# Point mutations in a nanobody designed against Immunity protein 70

The target is Immunity protein 70 from Actinomycetes, and the sequence used may represent one domain of it.

Target sequence: MSGGREQTVEEALDELRSEFGADDGSFLLQLRIDLTWDRAAFARLAAAMRVVCERYDRREAPDRWLVEGFRSIPSWVAGHTAHPSFPRPEPESYYVASLDRLRDLAACFLHGIK

The site is largely helical, with nonpolar side chains bordered by charged residues and an acidic loop. The binder is a nanobody (VHH) that engages it through CDR1, CDR2 and CDR3.

Starting binder sequence: QVQLQESGGGLVQAGGSLRLSCTTSGFPFGVYSISWFRQAPGEEREFVGAIMVLLGITDYADSVKGRFTISRDNAKNTFYLQMNSLKTEDTAVYYCAKRRPGGGFDRAEDYAYWGQGTQVTVSS

Structure prediction before any mutation:
Amino acid sequence: MSGGREQTVEEALDELRSEFGADDGSFLLQLRIDLTWDRAAFARLAAAMRVVCERYDRREAPDRWLVEGFRSIPSWVAGHTAHPSFPRPEPESYYVASLDRLRDLAACFLHGIK
Amino acid sequence: QVQLQESGGGLVQAGGSLRLSCTTSGFPFGVYSISWFRQAPGEEREFVGAIMVLLGITDYADSVKGRFTISRDNAKNTFYLQMNSLKTEDTAVYYCAKRRPGGGFDRAEDYAYWGQGTQVTVSS
Repeated sequence: MSGGREQTVEEALDELRSEFGADDGSFLLQLRIDLTWDRAAFARLAAAMRVVCERYDRREAPDRWLVEGFRSIPSWVAGHTAHPSFPRPEPESYYVASLDRLRDLAACFLHGIK
Repeated sequence: QVQLQESGGGLVQAGGSLRLSCTTSGFPFGVYSISWFRQAPGEEREFVGAIMVLLGITDYADSVKGRFTISRDNAKNTFYLQMNSLKTEDTAVYYCAKRRPGGGFDRAEDYAYWGQGTQVTVSS
């Protein structure tokens, strides 16, 4: 109960629109411009991806921005943080687990997409 | 101050090509997304396509897919709309726009900043 109420699909989609559109405070924008892995922003991104993966109504085809966003984000994050000079979050196990989580969430959502 | 300016419109025969430009200022060019919309007389603004710069994703309305391509030149702070195989139905004023925070990608009401527009007329 401590985490408050569960995020709705619509709230998760709003979060993903902000993220994929590179709004201020988004995780991807901070990675790109500030060279910063913001853990709270990552948590919001991952949570929104999970809600969409689990609860998105697949009876209708999702918009292309959503499909391509899920498809692109794991490799984009891995690619932009792969350079040895990027200040990756510590410990390394957290960083590796975070990349794996993005890949798993993308696979989850994309599995049902035709 | 966010500013967008379209150019490159004109008269072209059906089957022809045009390239529109959208020069931008007042926001980090290489990061934020822009979209192209068009408006024919008496109609609402219609989504044409978007480029989500950060992820490198482009998306297009079904009516233009395969014929129109969005690209950019970071050195010139300019986005392009390459329009090939033009049809008379493509006649419209074309706008580039920057979305408001939290907005979607394909609805005009989600866009806060607009250029003045450039007229494209496709003759048969």

Numbering is sequential along each chain and follows no antibody scheme. On the target, Phe20, Leu28, Leu29, Ile33, Trp65 and Trp76 supply the nonpolar surface, Asp23 and Asp24 lie in the loop, and Arg17, Arg32 and Arg64 provide positive charge.

All structures, and all judgments of how a mutation affects binding, come from computation rather than measurement. Each mutant is made from and compared with the template, the best design so far, which is replaced only when a mutant improves on it.

## 1. P28T

P28T likely leaves complex formation unaffected. Binder Pro28, in CDR1, has no stable contact with the target, and threonine only grazes target Ile33, which suggests a peripheral position. The starting design remains the template.

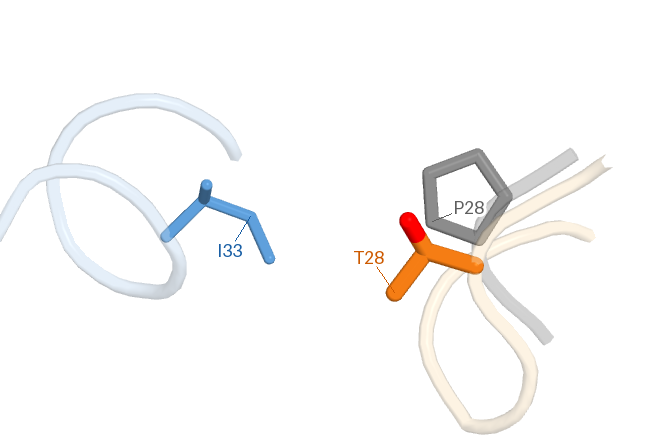
P28T beside target Ile33, with the old side chain in gray, the new one in orange and the target in blue. Here and below, any dashes link polar atoms that lie close in one sampled model; a bond that most other predictions lack is treated as absent in the text.

## 2. L54F

Carrying L54F, the binder is predicted to attach much less firmly. Leu54, in CDR2, nestles against target Ala22, Leu28, Arg32 and Trp76, and its backbone hydrogen-bonds to that tryptophan. The mutant cannot be placed reliably on the target, perhaps because a rigid aromatic ring overfills the space that leucine occupies.

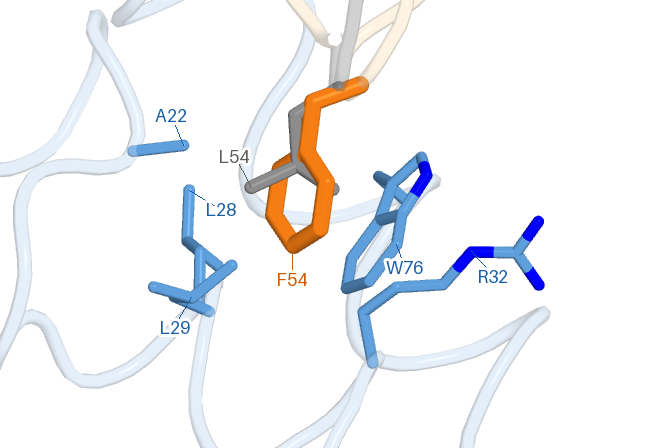
L54F among target Ala22, Leu28, Leu29, Arg32 and Trp76.

## 3. G56N

In the G56N mutant, modelled binding is about as strong as in the template. Neither glycine nor asparagine engages the target steadily from this CDR2 position. Binder Met52 gains contact with target Phe20, without evident benefit.

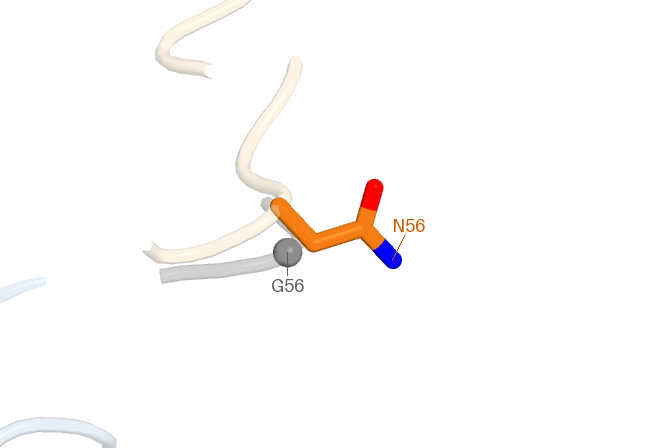
G56N, with no target residue near enough to be drawn.

## 4. L55I

L55I is expected to have little effect on complex formation. Leu55, in CDR2, rests on target Phe20, Leu28 and Trp76. Isoleucine loses target Leu28 but stays against the aromatic rings, so an aliphatic side chain of the same size seems sufficient. The template keeps leucine.

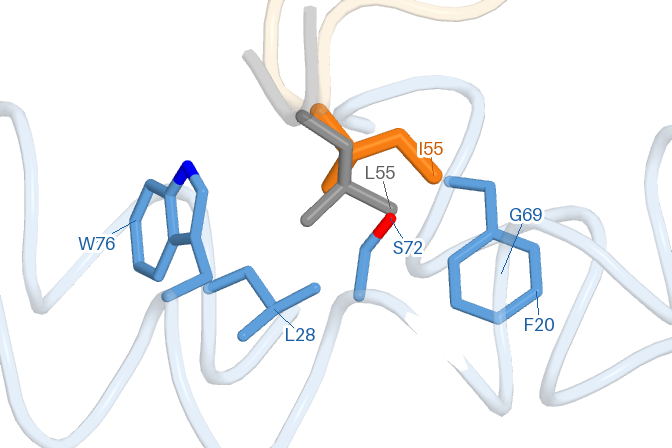
L55I with target Phe20, Leu28 and Trp76.

## 5. L55K

With L55K, the binder is expected to hold the target far less firmly. No dependable bound arrangement emerges to replace the packing of binder Leu55 on target Phe20, Leu28 and Trp76. A plausible cause is the cost of burying lysine's charge among nonpolar side chains.

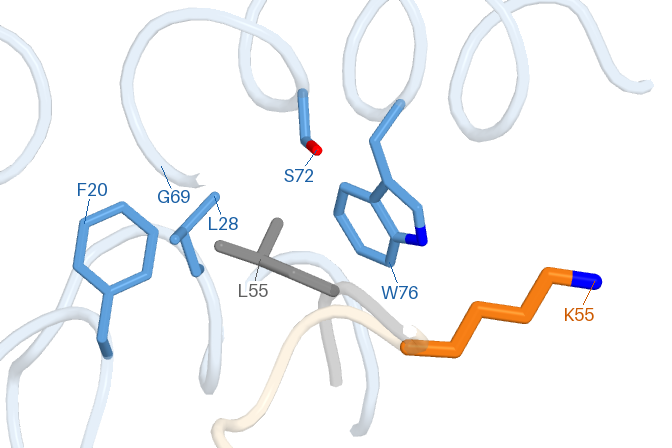
L55K with target Phe20, Leu28 and Trp76.

## 6. I57T

In the I57T mutant, predicted binding is weaker than in the template. Ile57, in CDR2, lies against target Glu68, and so does threonine, leaving the loss unexplained by contacts alone. The smaller, more polar side chain may cover this surface less effectively.

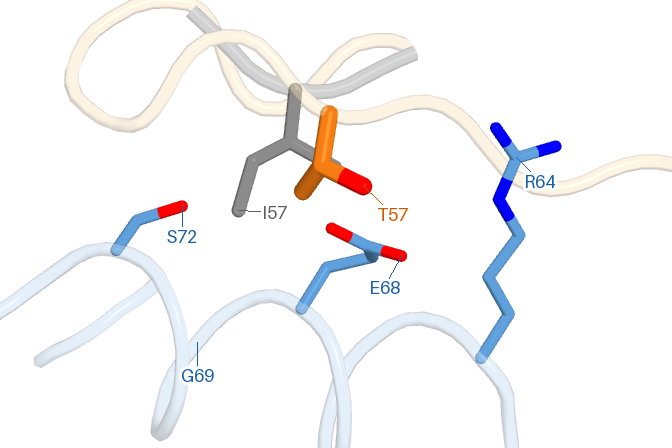
I57T near target Arg64, Glu68, Gly69 and Ser72.

## 7. Y32F

Y32F likely neither favors nor disfavors complex formation. Tyr32, in CDR1, touches target Ala22 and hydrogen-bonds to target Asp24. Phenylalanine lacks the hydroxyl and keeps no persistent contact, which implies that these interactions add little in this template.

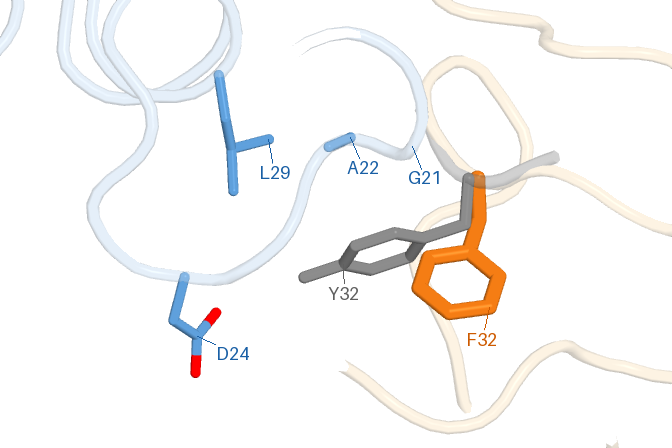
Y32F near target Gly21, Ala22, Asp24 and Leu29.

## 8. M52W

Carrying M52W, the binder is predicted to attach less firmly. Met52, in CDR2, contacts target Trp65. Tryptophan reaches target Phe20 as well, but binder Phe105 loses contact with target Gly21. The bulky indole may disturb the packing around it.

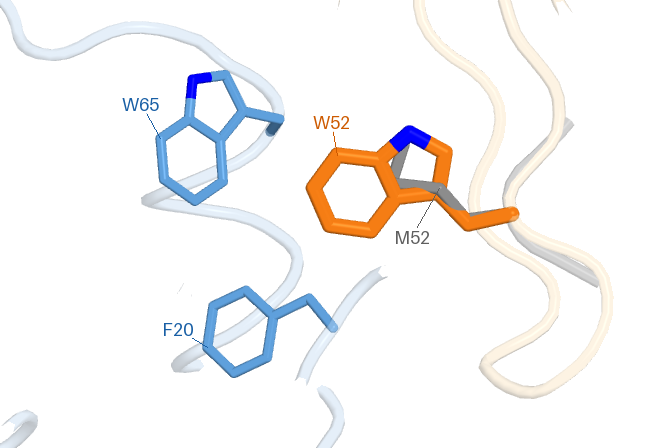
M52W with target Phe20 and Trp65.

## 9. L55Y

In the L55Y mutant, computed binding is far weaker than in the template. Whereas leucine fits against target Phe20, Leu28 and Trp76, tyrosine yields no trustworthy complex. Together with the isoleucine and lysine results, this suggests that binder position 55 needs a compact, nonpolar side chain.

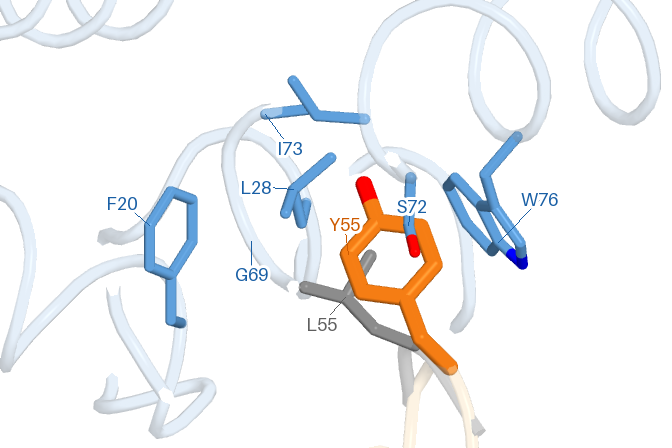
L55Y among target Phe20, Leu28, Ile73 and Trp76.

## 10. I57M

I57M likely disfavors complex formation by a wide margin. Binder Ile57 leans on target Glu68, but the mutant's placement is too uncertain to assign contacts to methionine. Since threonine is β-branched and methionine is nonpolar, yet each fares worse, the position may need isoleucine's combination of those properties.

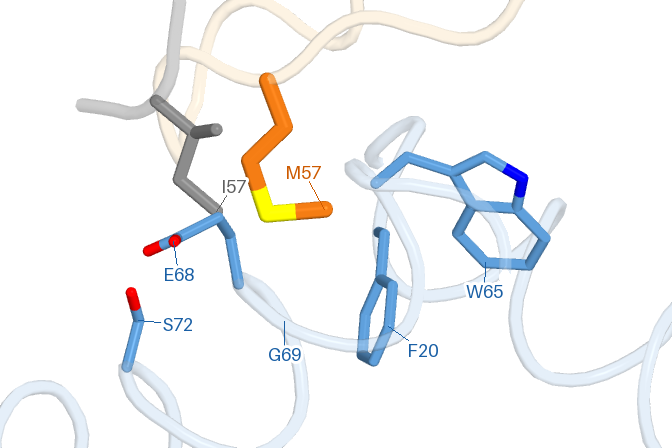
I57M near target Phe20, Trp65, Glu68 and Ser72.

## 11. D59E

With D59E, the binder is expected to attach about as firmly as before. Asp59, in CDR2, forms a salt bridge with target Arg64. The longer glutamate instead hydrogen-bonds to the backbone of target Trp65 and approaches the like charge of target Asp63. Binder Asp106 is no longer near that charge, binder Ile57 gains target Trp65, and binder Phe105 loses target Gly21. These shifts may cancel.

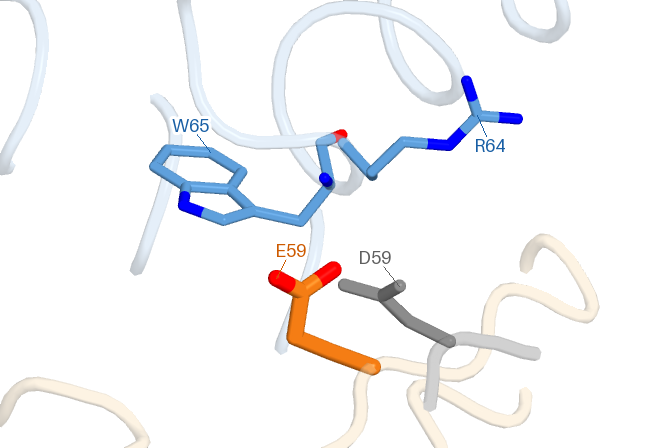
D59E with target Arg64 and Trp65.

## 12. R99T

In the R99T mutant, predicted binding roughly matches that of the template. Arg99, in CDR3, forms a salt bridge with target Asp23 and hydrogen-bonds to the target backbone at Arg17 and Gly21, whereas threonine only hydrogen-bonds to Asp23. Binder Thr58 and Gly102 lose their backbone hydrogen bonds to the target, and binder Val31 shifts from target Leu29 to Arg32. New packing and hydrogen bonding between binder Ser33 and target Gly21 may compensate.

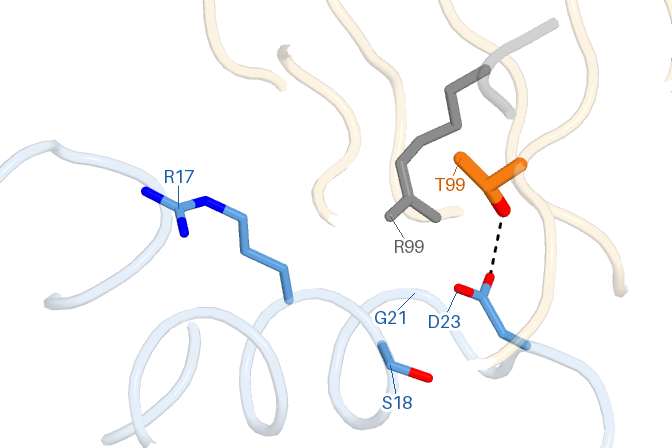
R99T near target Arg17, Ser18, Gly21 and Asp23.

## 13. G104R

G104R likely favors complex formation. Gly104, in CDR3, only brushes target Arg17. Arginine lies against that residue and forms a salt bridge with target Glu10, which together apparently outweigh the closeness of like charges. Binder Asp59 also gains a hydrogen bond to the backbone of target Trp65. This mutant becomes the template.

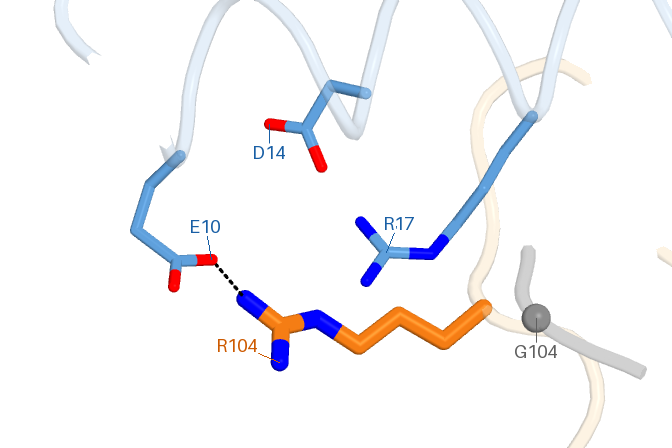
G104R with target Glu10, Asp14 and Arg17.

## 14. M52L

Carrying M52L, the binder is predicted to attach more firmly. The side chain's contact moves from target Trp65 to Phe20, whose ring may suit a compact, branched hydrocarbon. Binder Tyr32 gains contact with target Leu29 and recovers the hydrogen bond to target Asp24 seen in the starting design. M52L joins G104R in the template.

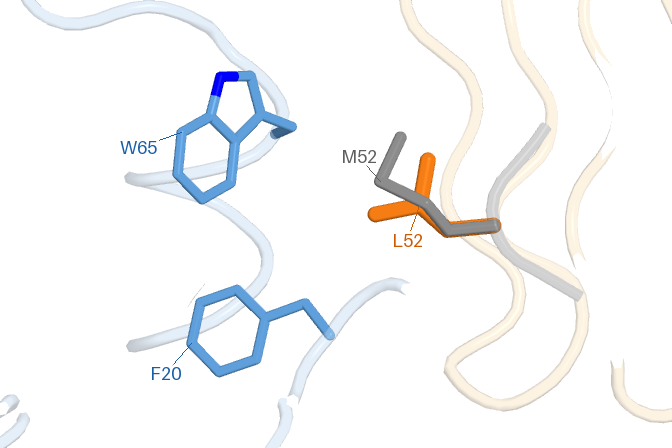
M52L with target Phe20 and Trp65.

## 15. F29S

In the F29S mutant, modelled binding is stronger than in the template. Phe29, in CDR1, has no lasting target contact, whereas serine hydrogen-bonds to target Asp24. Binder Tyr32 trades that aspartate for target Ile33, and binder Val31 leaves target Leu29 and Ile33. In CDR2, Leu54 adds target Leu29 and Leu55 adds target Ser72. The gain may reflect the new bond, the repacking or both, and F29S is carried forward.

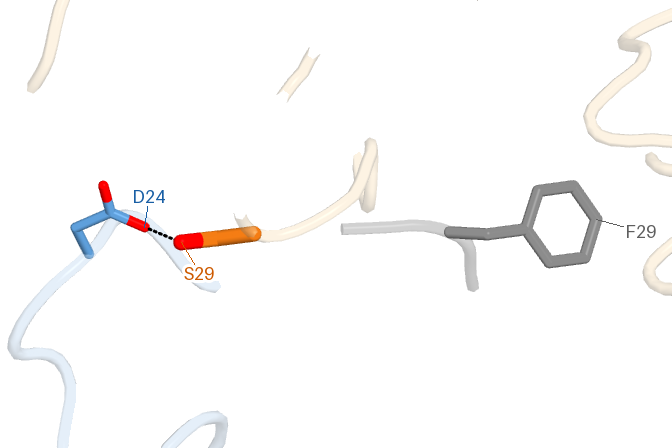
F29S beside target Asp24, with the old binder superimposed on the new pose.

## 16. L52G

L52G is predicted to disfavor complex formation strongly. Removing the side chain of binder Leu52 ends its contact with target Phe20 and probably leaves a cavity. Binder Ser29, Tyr32 and Thr58 also release target Asp24, Ala22 and Arg64, respectively. A new contact between binder Pro101 and target Asp23 does not make up the difference.

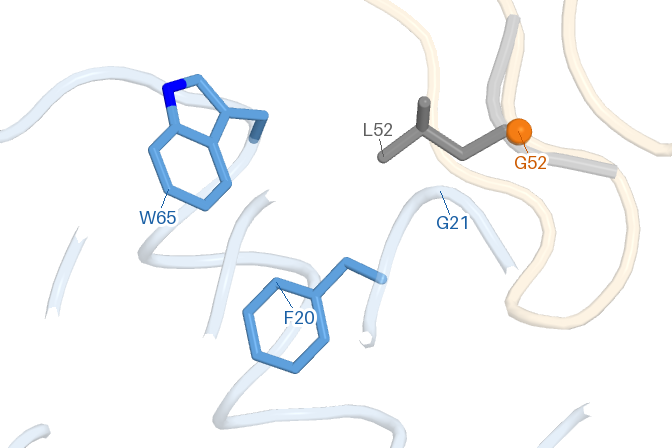
L52G near target Phe20, Gly21 and Trp65.

## 17. K98H

With K98H, the binder is expected to attach with about equal firmness. Neither lysine nor histidine makes a sustained target contact from this CDR3 position, consistent with a minor role at the interface. The template keeps lysine.

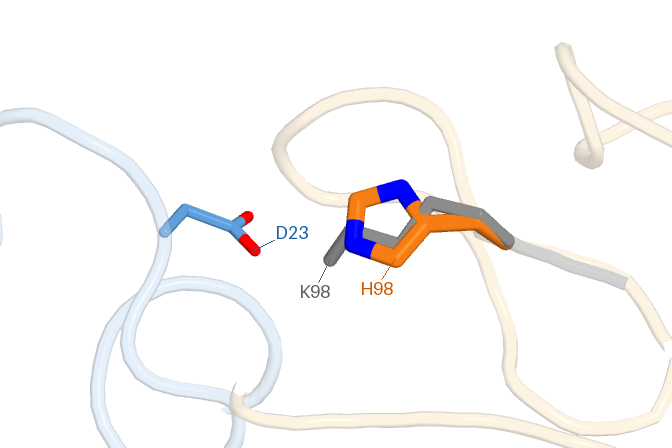
K98H near target Asp23.

## 18. R104S

In the R104S mutant, computed binding is weaker than in the template. Binder Arg104 still rests on target Arg17, although the salt bridge to target Glu10 is not evident in the current template. Serine, like the original glycine, scarcely reaches Arg17, which suggests that side-chain length matters here.

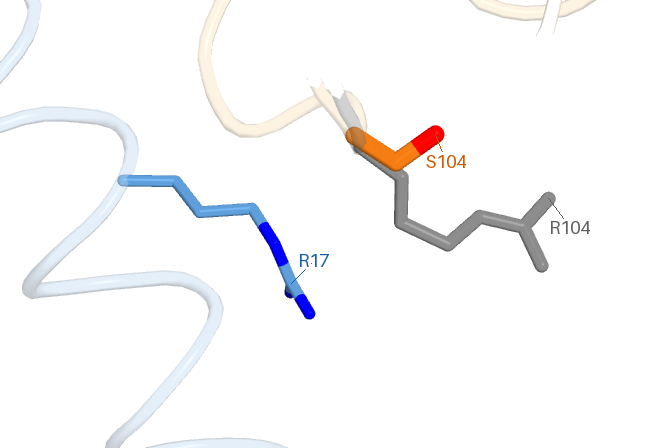
R104S beside target Arg17.

## 19. L52Q

L52Q likely disfavors complex formation. Glutamine keeps leucine's contact with target Phe20, hydrogen-bonds to its backbone, and extends to target Gly21 and Ala22. Binder Leu55 and Ile57 gain contacts too. However, binder Tyr32 and Leu54 lose target Ala22, and binder Ser29 loses its bond to target Asp24. Those losses, and the cost of burying an amide, may outweigh the additions.

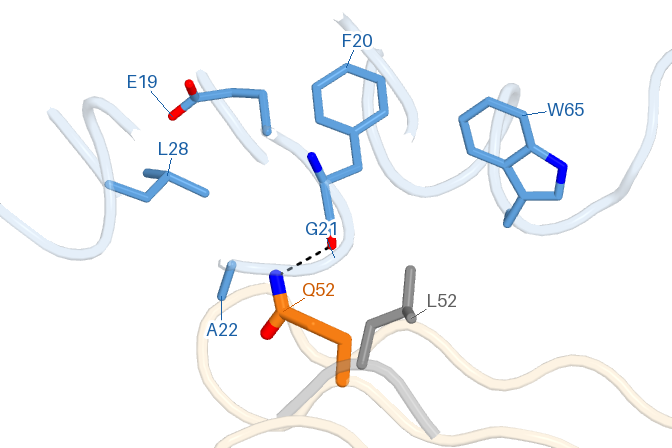
L52Q among target Phe20, Gly21, Ala22 and Trp65.

## The resulting design and the target's preferences

The best design carries F29S, M52L and G104R. Its interface is modelled with confidence, and its predicted binding is far better than that of the starting design.

Final binder sequence: QVQLQESGGGLVQAGGSLRLSCTTSGFPSGVYSISWFRQAPGEEREFVGAILVLLGITDYADSVKGRFTISRDNAKNTFYLQMNSLKTEDTAVYYCAKRRPGGRFDRAEDYAYWGQGTQVTVSS

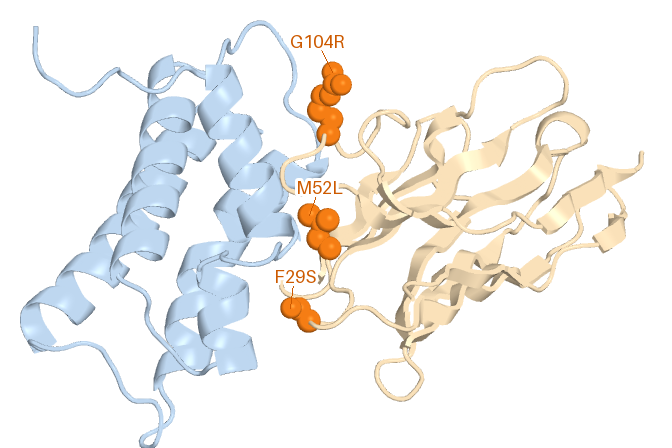
The final complex, with the target in pale blue, the binder in pale orange and the side chains introduced by F29S, M52L and G104R as orange spheres.

The predictions favor a CDR2 core of medium-sized, branched aliphatic side chains. Binder Leu52 covers target Phe20, while binder Leu54 and Leu55 fill the surface around target Leu28 and Trp76, with isoleucine acceptable at 55. Binder Ile57, against target Glu68, is preferred to either replacement tried.

Around this core, the predictions favor a small hydrogen-bond donor at binder position 29, facing target Asp24, and a long side chain, here arginine, at binder position 104, against target Arg17. Binder Asp59 and Arg99 meet target Arg64 and Asp23, respectively, although they and binder Tyr32 each tolerate a substitution in the starting design.

The changes to avoid in the binder, by these predictions, are aromatic bulk at 52, 54 or 55, lysine at 55, glycine or glutamine at 52, threonine or methionine at 57, and a short side chain at 104. In the core, matching size and nonpolar character appears to count for more than adding contacts.